Target, a DUF1659 domain-containing protein from Desulfitobacterium hafniense: MTVISTPLVTEMILRYQTGMVNGSPVIRQKSISWLKTDTADEDIYEVAVALFELLDYPLISVTRNNRFELIEE

Starting antibody Fv: VH: QVQLQETGGGLVQPGGSMKISCVTSGFDLRKYWMSWVRQSPGKGLEWVAEIRSRRRGYTTYYAPSVKGRFTVSRDDSQNMVYLQMNNLRAEDTGIYYCAQTIPLIHLMAYWGQGTTVTVSS VL: DIVLTQTPLTLPVSPGQRATISCRASQSLLKRNLDHLNWYQQKPGQPPKLLVHADFGPVSGVPARFSGSGSGTDFTLTIHPVEPEDFATYYCQQTLEYPFTFGGGTKLEIK

Computed backbone of the complex, before any changes:
Amino acid sequence: MTVISTPLVTEMILRYQTGMVNGSPVIRQKSISWLKTDTADEDIYEVAVALFELLDYPLISVTRNNRFELIEE
Amino acid sequence: QVQLQETGGGLVQPGGSMKISCVTSGFDLRKYWMSWVRQSPGKGLEWVAEIRSRRRGYTTYYAPSVKGRFTVSRDDSQNMVYLQMNNLRAEDTGIYYCAQTIPLIHLMAYWGQGTTVTVSS
Amino acid sequence: DIVLTQTPLTLPVSPGQRATISCRASQSLLKRNLDHLNWYQQKPGQPPKLLVHADFGPVSGVPARFSGSGSGTDFTLTIHPVEPEDFATYYCQQTLEYPFTFGGGTKLEIK
Repeated sequence: MTVISTPLVTEMILRYQTGMVNGSPVIRQKSISWLKTDTADEDIYEVAVALFELLDYPLISVTRNNRFELIEE
Repeated sequence: QVQLQETGGGLVQPGGSMKISCVTSGFDLRKYWMSWVRQSPGKGLEWVAEIRSRRRGYTTYYAPSVKGRFTVSRDDSQNMVYLQMNNLRAEDTGIYYCAQTIPLIHLMAYWGQGTTVTVSS
Repeated sequence: DIVLTQTPLTLPVSPGQRATISCRASQSLLKRNLDHLNWYQQKPGQPPKLLVHADFGPVSGVPARFSGSGSGTDFTLTIHPVEPEDFATYYCQQTLEYPFTFGGGTKLEIK
């Protein structure tokens, strides 16, 4: 039996700070879910940095999520 | 601090050719995609072309109205983007802008002042 | 090609009032929870200036009186209160698919 993993979805998840409430940061999260599954990590990171320099929000984290389907060949 | 400056526009006859340039500074051109957008009174704003970064193989994309006639290129070492325009038509008349484009999301963050191309007999 | 229809073409307002500019797309610009629409401001003799992204909001340096709203096919740019420096032409733009297209513009004028 041979099982292969087939890429289905690649998304980047951006967490960033939009303000403060009572000394605690207000964190928002946005996903960009239409990425090609072969998108390089460097592309994702550079986009996140460029975008958040433009928006002037502190970028907290950039996360890549990949989803695969496991199929018997 | 991001600066974009288009040059090379002018008067050209129909069927002629012209190459315009975009000089960039204040950012690392290697990390960005670059776009050309033109503006005319009759057609408003019209996206013309996009050239991607080296990591994306310098792949190019064109609006249907210019495909086959225009060629976008770049020289990252000199901070230059170019648009070669061949077989020009009256409807190509307009102000041509280059724009710093954030990869993947196609966000045209900063634009130059534009250079005017006039196609007229 | 995705067609963007802006209304009105000309919007006379007095300083201090609210301006509401509409952009309607010929198909949904919402893909996987993100709206692919941008707003630009253009003053005479100047290039367009990126103002608002539909999902990420105003870019750095844009005054709080500018806000974008809407999703899918119907988008609105609101300016409240309108200031003298806001009299300009405003464009929407889609970046969902090539060729990227712009609306026809809305000219904000002194009433």

The site centers on a target helix that runs from an acidic patch (E42, D43, E46) into a hydrophobic face (V47, A50, L51, L54). Beside it lies a strand and loop, target K30 to L35. Heavy CDR-H2 meets the acids, heavy CDR-H3 and light CDR-L2 share the hydrophobic face, and light CDR-L1 sits around target W34. Numbering is sequential along each chain. Every structure and outcome here is a computed prediction, not a measurement.

Variant 1 combines heavy R55S and light L34Q. Heavy R55 forms salt bridges with target D43 and E46, and light L34 rests on target I32 and W34. Predicted binding is about the same, so the starting design remains the incumbent. The serine hydrogen-bonds to target D43, while the glutamine bonds to the target S31 backbone and still touches W34. These new bonds may offset the lost salt bridges.

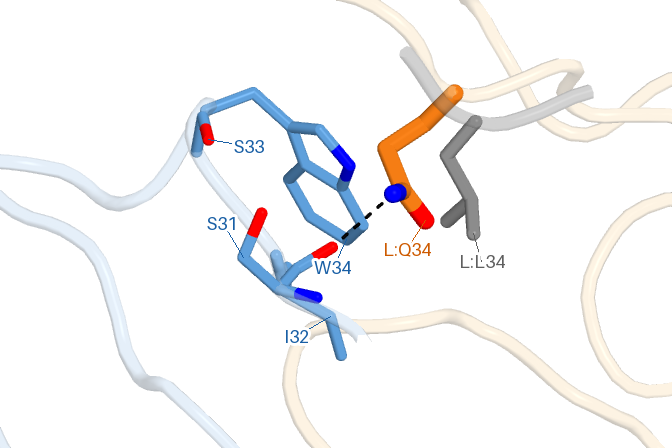
Light L34Q beside target S31 to W34, with the old side chain gray, the new one orange and the target blue. Here and below, any dashes link polar atoms that lie close in one sampled model; some don't hold up in repeat predictions, and the text doesn't count them.

Variant 2 makes heavy R55G, heavy P103V and light K31P. The old residues touch the target's acidic patch, V47 and W34, respectively. This is a poorer predicted binder. The valine contacts target D43 and V47, but the glycine and proline find no lasting partner. Losing the salt bridges without a replacement bond at heavy 55 is one plausible cost.

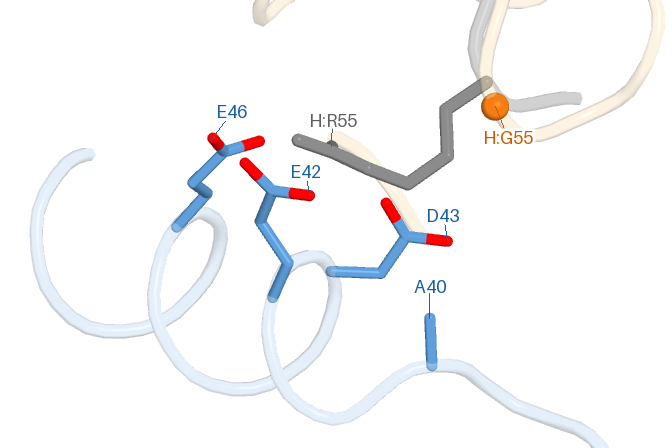
Heavy R55G with target A40, E42, D43 and E46.

Variant 3 pairs heavy Y32F, in CDR-H1 against target A50, with heavy G57S, at a CDR-H2 position with no stable target contact. Predicted binding is stronger, and this becomes the incumbent. The phenylalanine still lies on target A50 and the serine stays off the target, so the local contacts don't explain the gain. Farther away, light N33 gains hydrogen bonds to target K30 and S31, while heavy I105 and light L34 leave target W34.

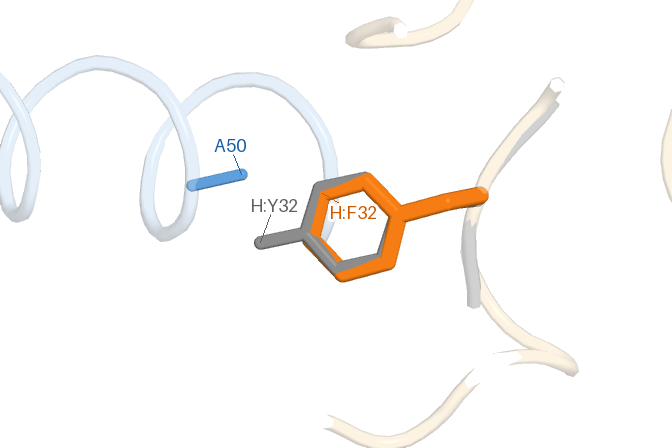
Heavy Y32F next to target A50.

Variant 4 tries heavy L104F and light L34H. In the incumbent, the first leucine contacts target V47 and the second only grazes target K30. The pair is predicted to be neutral and is not kept. The phenylalanine spreads across target L35, T39, D43 and V47, and the histidine reaches target S31 and W34. Losses elsewhere, including heavy I102 against target L51, may cancel the added contacts.

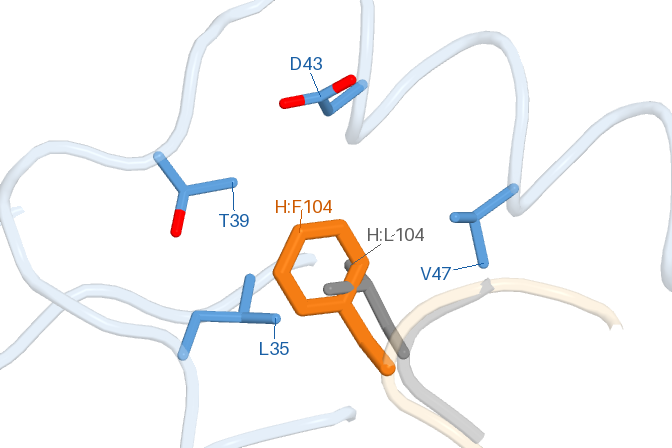
Heavy L104F among target L35, T39, D43 and V47.

Variant 5 carries heavy L107Y and light F56L. Heavy L107 leans on target L54, and light F56 sits among target L14, K30, L51, F52 and L55. Predicted binding is far weaker, and the complex cannot be modelled reliably. A reasonable guess is that leucine cannot fill the space the aromatic ring occupies between helix and strands, though the tyrosine may contribute.

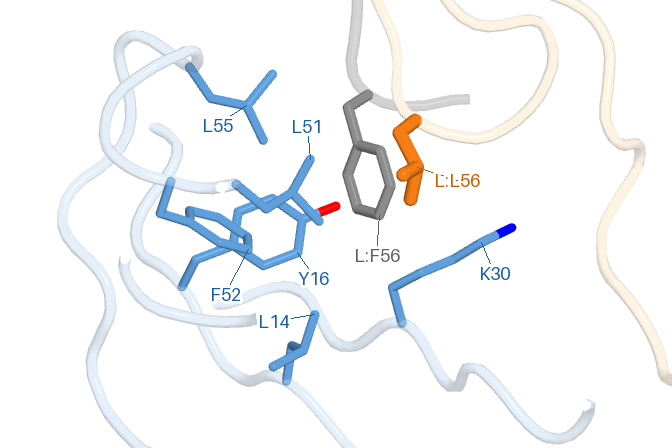
Light F56L with target L14, Y16, K30, L51, F52 and L55.

Variant 6 makes light L34Q, D55R and F56L. All three old residues lie by target K30, with which light D55 forms a salt bridge. The set is predicted to be strongly deleterious. There is no dependable model to read contacts from, but arginine would put like charges together, and the ring at light 56 is missing again.

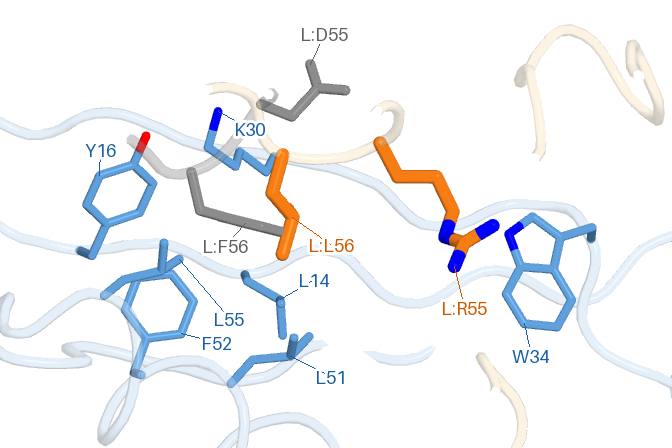
Light F56L and D55R near target L14, K30, W34, L51 and L55.

Variant 7 combines heavy I102E with light D55Q. The isoleucine covers target V47, A50 and L51, and the aspartate pairs with target K30. The result is computed to be highly unfavorable, with no trustworthy binding mode. Burying a carboxylate on a hydrophobic face is probably costly, and glutamine cannot preserve the salt bridge.

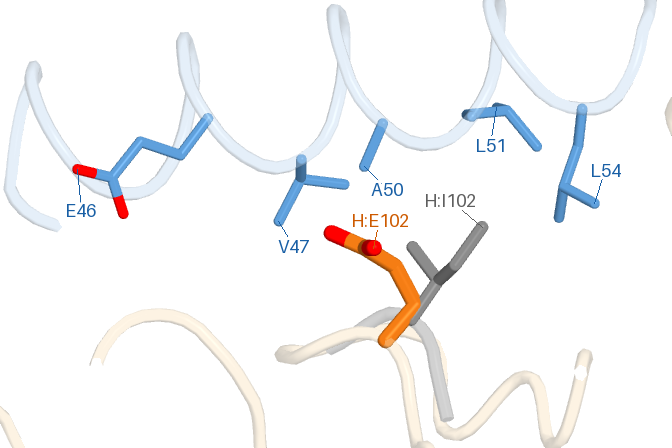
Heavy I102E against target E46, V47, A50, L51 and L54.

Variant 8 tries heavy L104I and light S60I. The leucine touches target V47, while the serine hydrogen-bonds to target D56 and, backbone to backbone, to target L54. Predicted binding hardly moves, and the incumbent stays. Heavy I104 keeps the V47 contact. Light I60 loses the bond to target D56 but packs against it and retains the backbone bond, which may explain the tolerance.

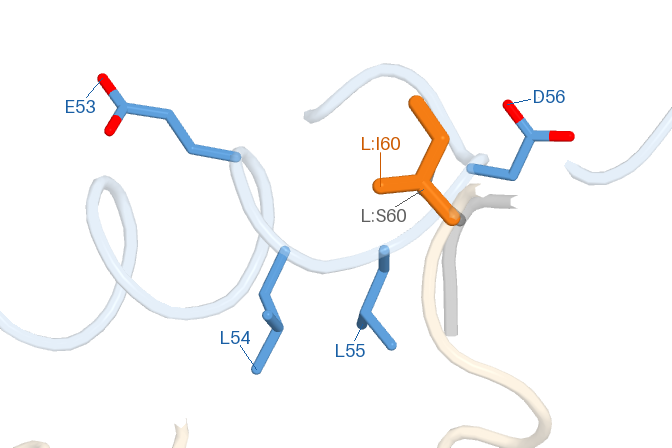
Light S60I beside target E53 to D56.

Variant 9 brings heavy R56Y, light L34M and light T95D. The arginine pairs with target D43, the leucine grazes target K30, and the CDR-L3 threonine has no regular target partner. This is a better predicted binder and the new incumbent. The tyrosine both packs against and hydrogen-bonds to target D43, the methionine brushes target S31, I32 and W34, and the aspartate stays out of contact. Heavy L104 and I105 also pick up target L35 and I32, respectively. Improved packing is a plausible reason, but no edit is isolated.

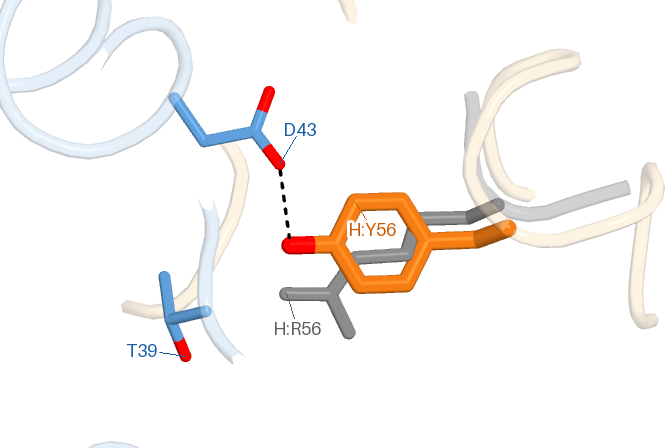
Heavy R56Y with target T39 and D43.

Variant 10 makes heavy I102K and light G57R. The isoleucine still covers target V47, A50 and L51, and the glycine just reaches target L55. Predicted binding is much weaker, and no reliable complex emerges. Charges of both signs at heavy 102 now accompany large losses, suggesting that it needs a hydrophobic residue, although each came with a second edit.

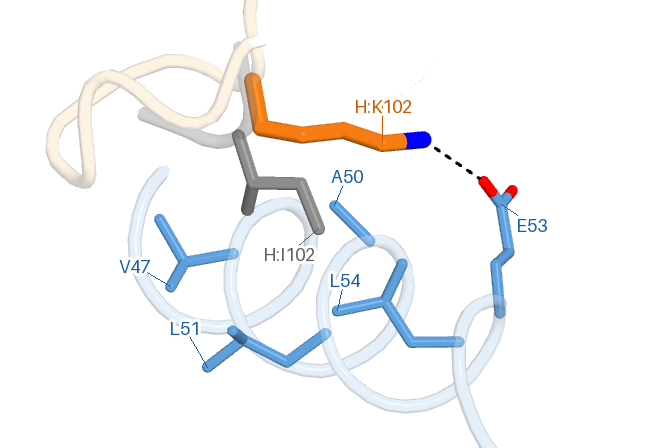
Heavy I102K against target V47, A50, L51, E53 and L54.

Variant 11 pairs heavy Y56R with light G57V, replacing the tyrosine on target D43 and the glycine near target L55. It is a far poorer predicted binder. The arginine only skims target K36, D38 and T39. The valine presses on target L55, and neighboring light F56 loses target L14 and K30. Since earlier incumbents accommodate heavy R56, a side chain at light 57 may be crowding CDR-L2 out of place.

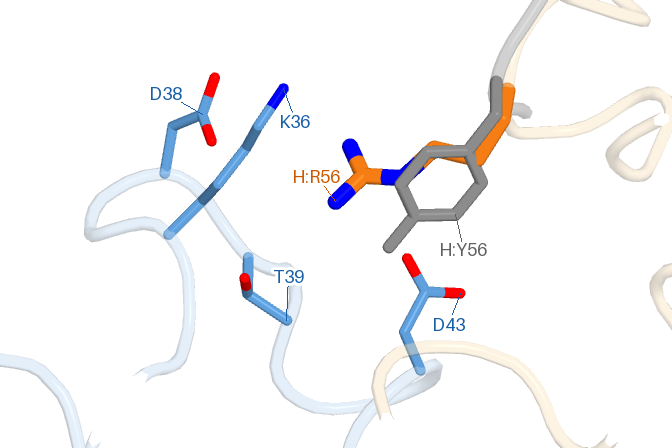
Heavy Y56R with target K36, D38, T39 and D43.

Variant 12 carries heavy P103K and light R32N. The proline rests on target V47, and the arginine contacts target S33 and W34, bonding to the S33 backbone. The pair is predicted to be beneficial and is carried forward. The lysine forms salt bridges with target D43 and E46, while the asparagine keeps only faint contact. Heavy L104 and I105 gain target D43 and V47, respectively. Charge complementarity with the acidic patch looks like the likeliest explanation.

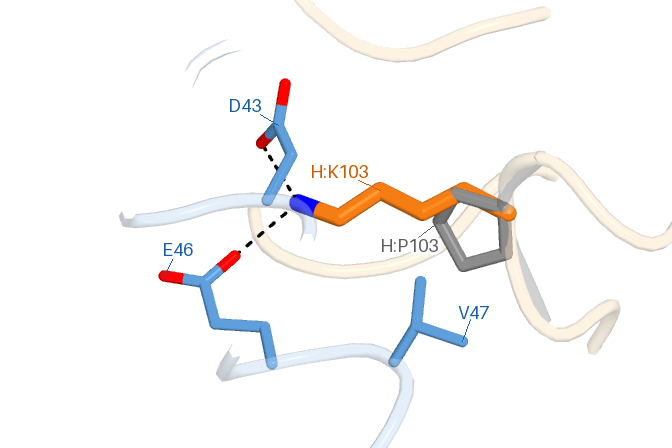
Heavy P103K with target D43, E46 and V47.

Variant 13 tries heavy Y56F and light S60D, where the old residues hydrogen-bond to target D43 and D56, respectively. Predicted binding is essentially unchanged, so neither edit is kept. Both bonds go, and the aspartate sits near a like charge on target D56. The packing and the backbone bond to target L54 survive, however, and heavy R55 gains a salt bridge to target E46, which may compensate.

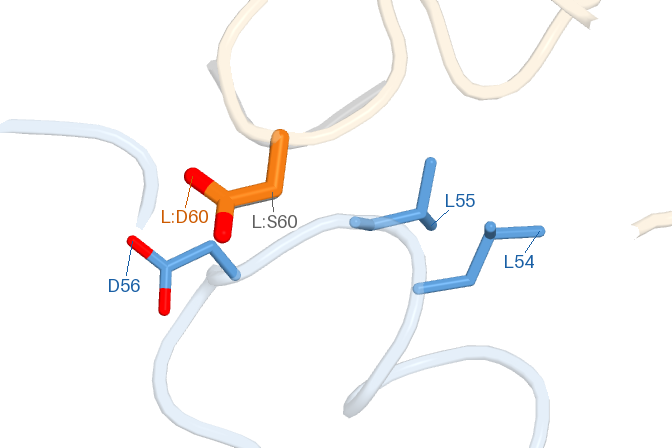
Light S60D beside target L54, L55 and D56.

Variant 14 combines heavy F32W and L104I. The phenylalanine lies on target A50, and the leucine now spans target L35, T39, D43 and V47. The edits are predicted to be neutral, leaving the incumbent in place. Tryptophan keeps the A50 contact, while isoleucine keeps only V47, so broad coverage from heavy 104 seems dispensable.

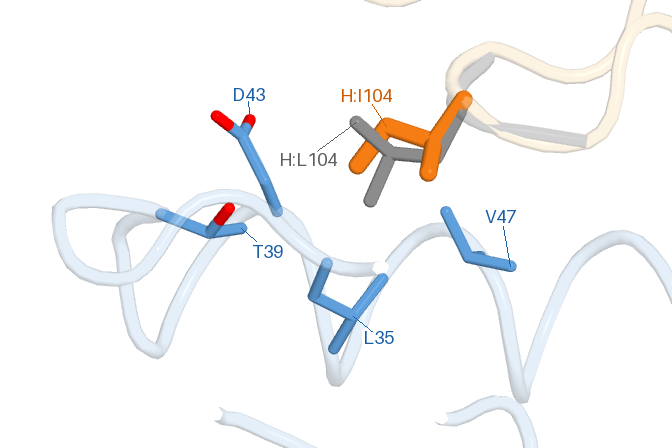
Heavy L104I among target L35, T39, D43 and V47.

Variant 15 makes heavy Y56W, L107Y and Y110F. Heavy Y56 bonds to target D43, heavy L107 brushes target L51 and L54, and heavy Y110 rests on target L54. The combination is computed to be unfavorable. The tryptophan keeps the bond and adds target K36, and the phenylalanine stays on L54. The new tyrosine settles on target L51 as heavy I102 loses it, so extra bulk may be displacing a more useful contact.

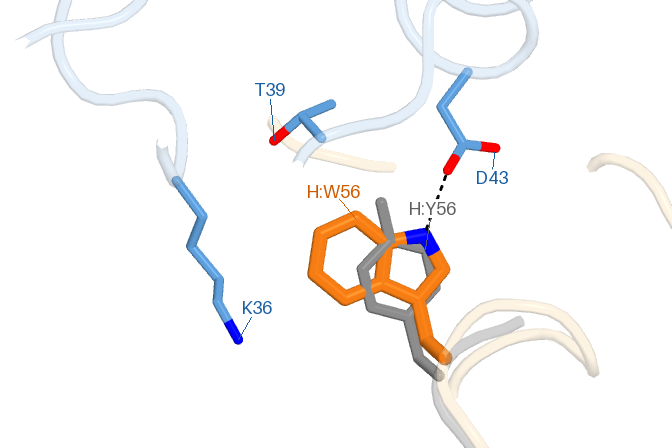
Heavy Y56W with target K36, T39 and D43.

Variant 16 brings heavy K103P, light H36F and light L96K. The lysine bridges target D43 and E46, the histidine touches target W34, and the leucine has no consistent target contact. Predicted binding is weaker. Proline returns to target V47 without the salt bridges, while the two light positions show no change in contacts. That supports a role for heavy K103 without proving it.

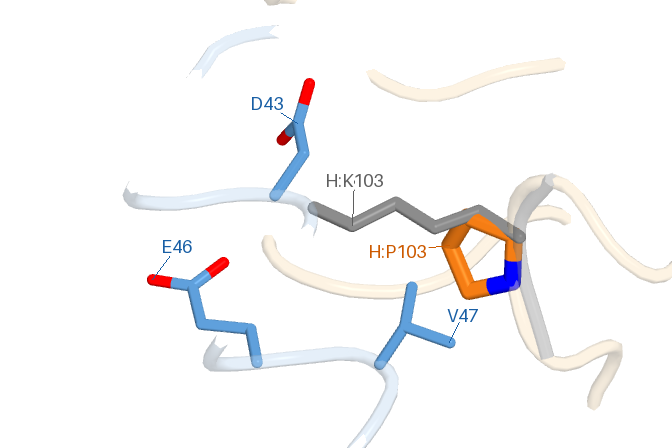
Heavy K103P with target D43, E46 and V47.

The overall best is variant 12, a far better predicted binder than the start, with a confidently modelled interface. It carries heavy Y32F, R56Y, G57S and P103K, plus light R32N, L34M and T95D.

Its sequence: VH: QVQLQETGGGLVQPGGSMKISCVTSGFDLRKFWMSWVRQSPGKGLEWVAEIRSRRYSYTTYYAPSVKGRFTVSRDDSQNMVYLQMNNLRAEDTGIYYCAQTIKLIHLMAYWGQGTTVTVSS VL: DIVLTQTPLTLPVSPGQRATISCRASQSLLKNNMDHLNWYQQKPGQPPKLLVHADFGPVSGVPARFSGSGSGTDFTLTIHPVEPEDFATYYCQQDLEYPFTFGGGTKLEIK

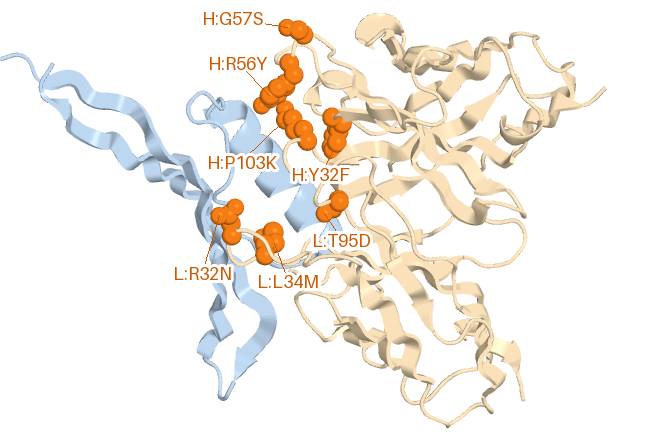
The final complex, with the target pale blue, the binder pale orange and side chains that differ from the start as orange spheres.

The predictions favor a hydrophobic center with matched charges at its edges. The center is heavy I102 and I105 on target V47 and L51, together with the ring of light F56 between helix and strands. At the edges, they favor heavy K103 facing target D43 and E46, an arginine or other hydrogen-bond donor at heavy 55, tyrosine or phenylalanine at heavy 56, and light D55 opposite target K30.

There appears to be room for phenylalanine or tryptophan at heavy 32, several hydrophobic residues at heavy 104, and varied side chains at light 34 and 60. Because the edits came in groups, the cautions are inferences: avoid charge at heavy 102, shrinking light F56, removing the acid at light 55, replacing light G57 with something bulky, and enlarging heavy L107.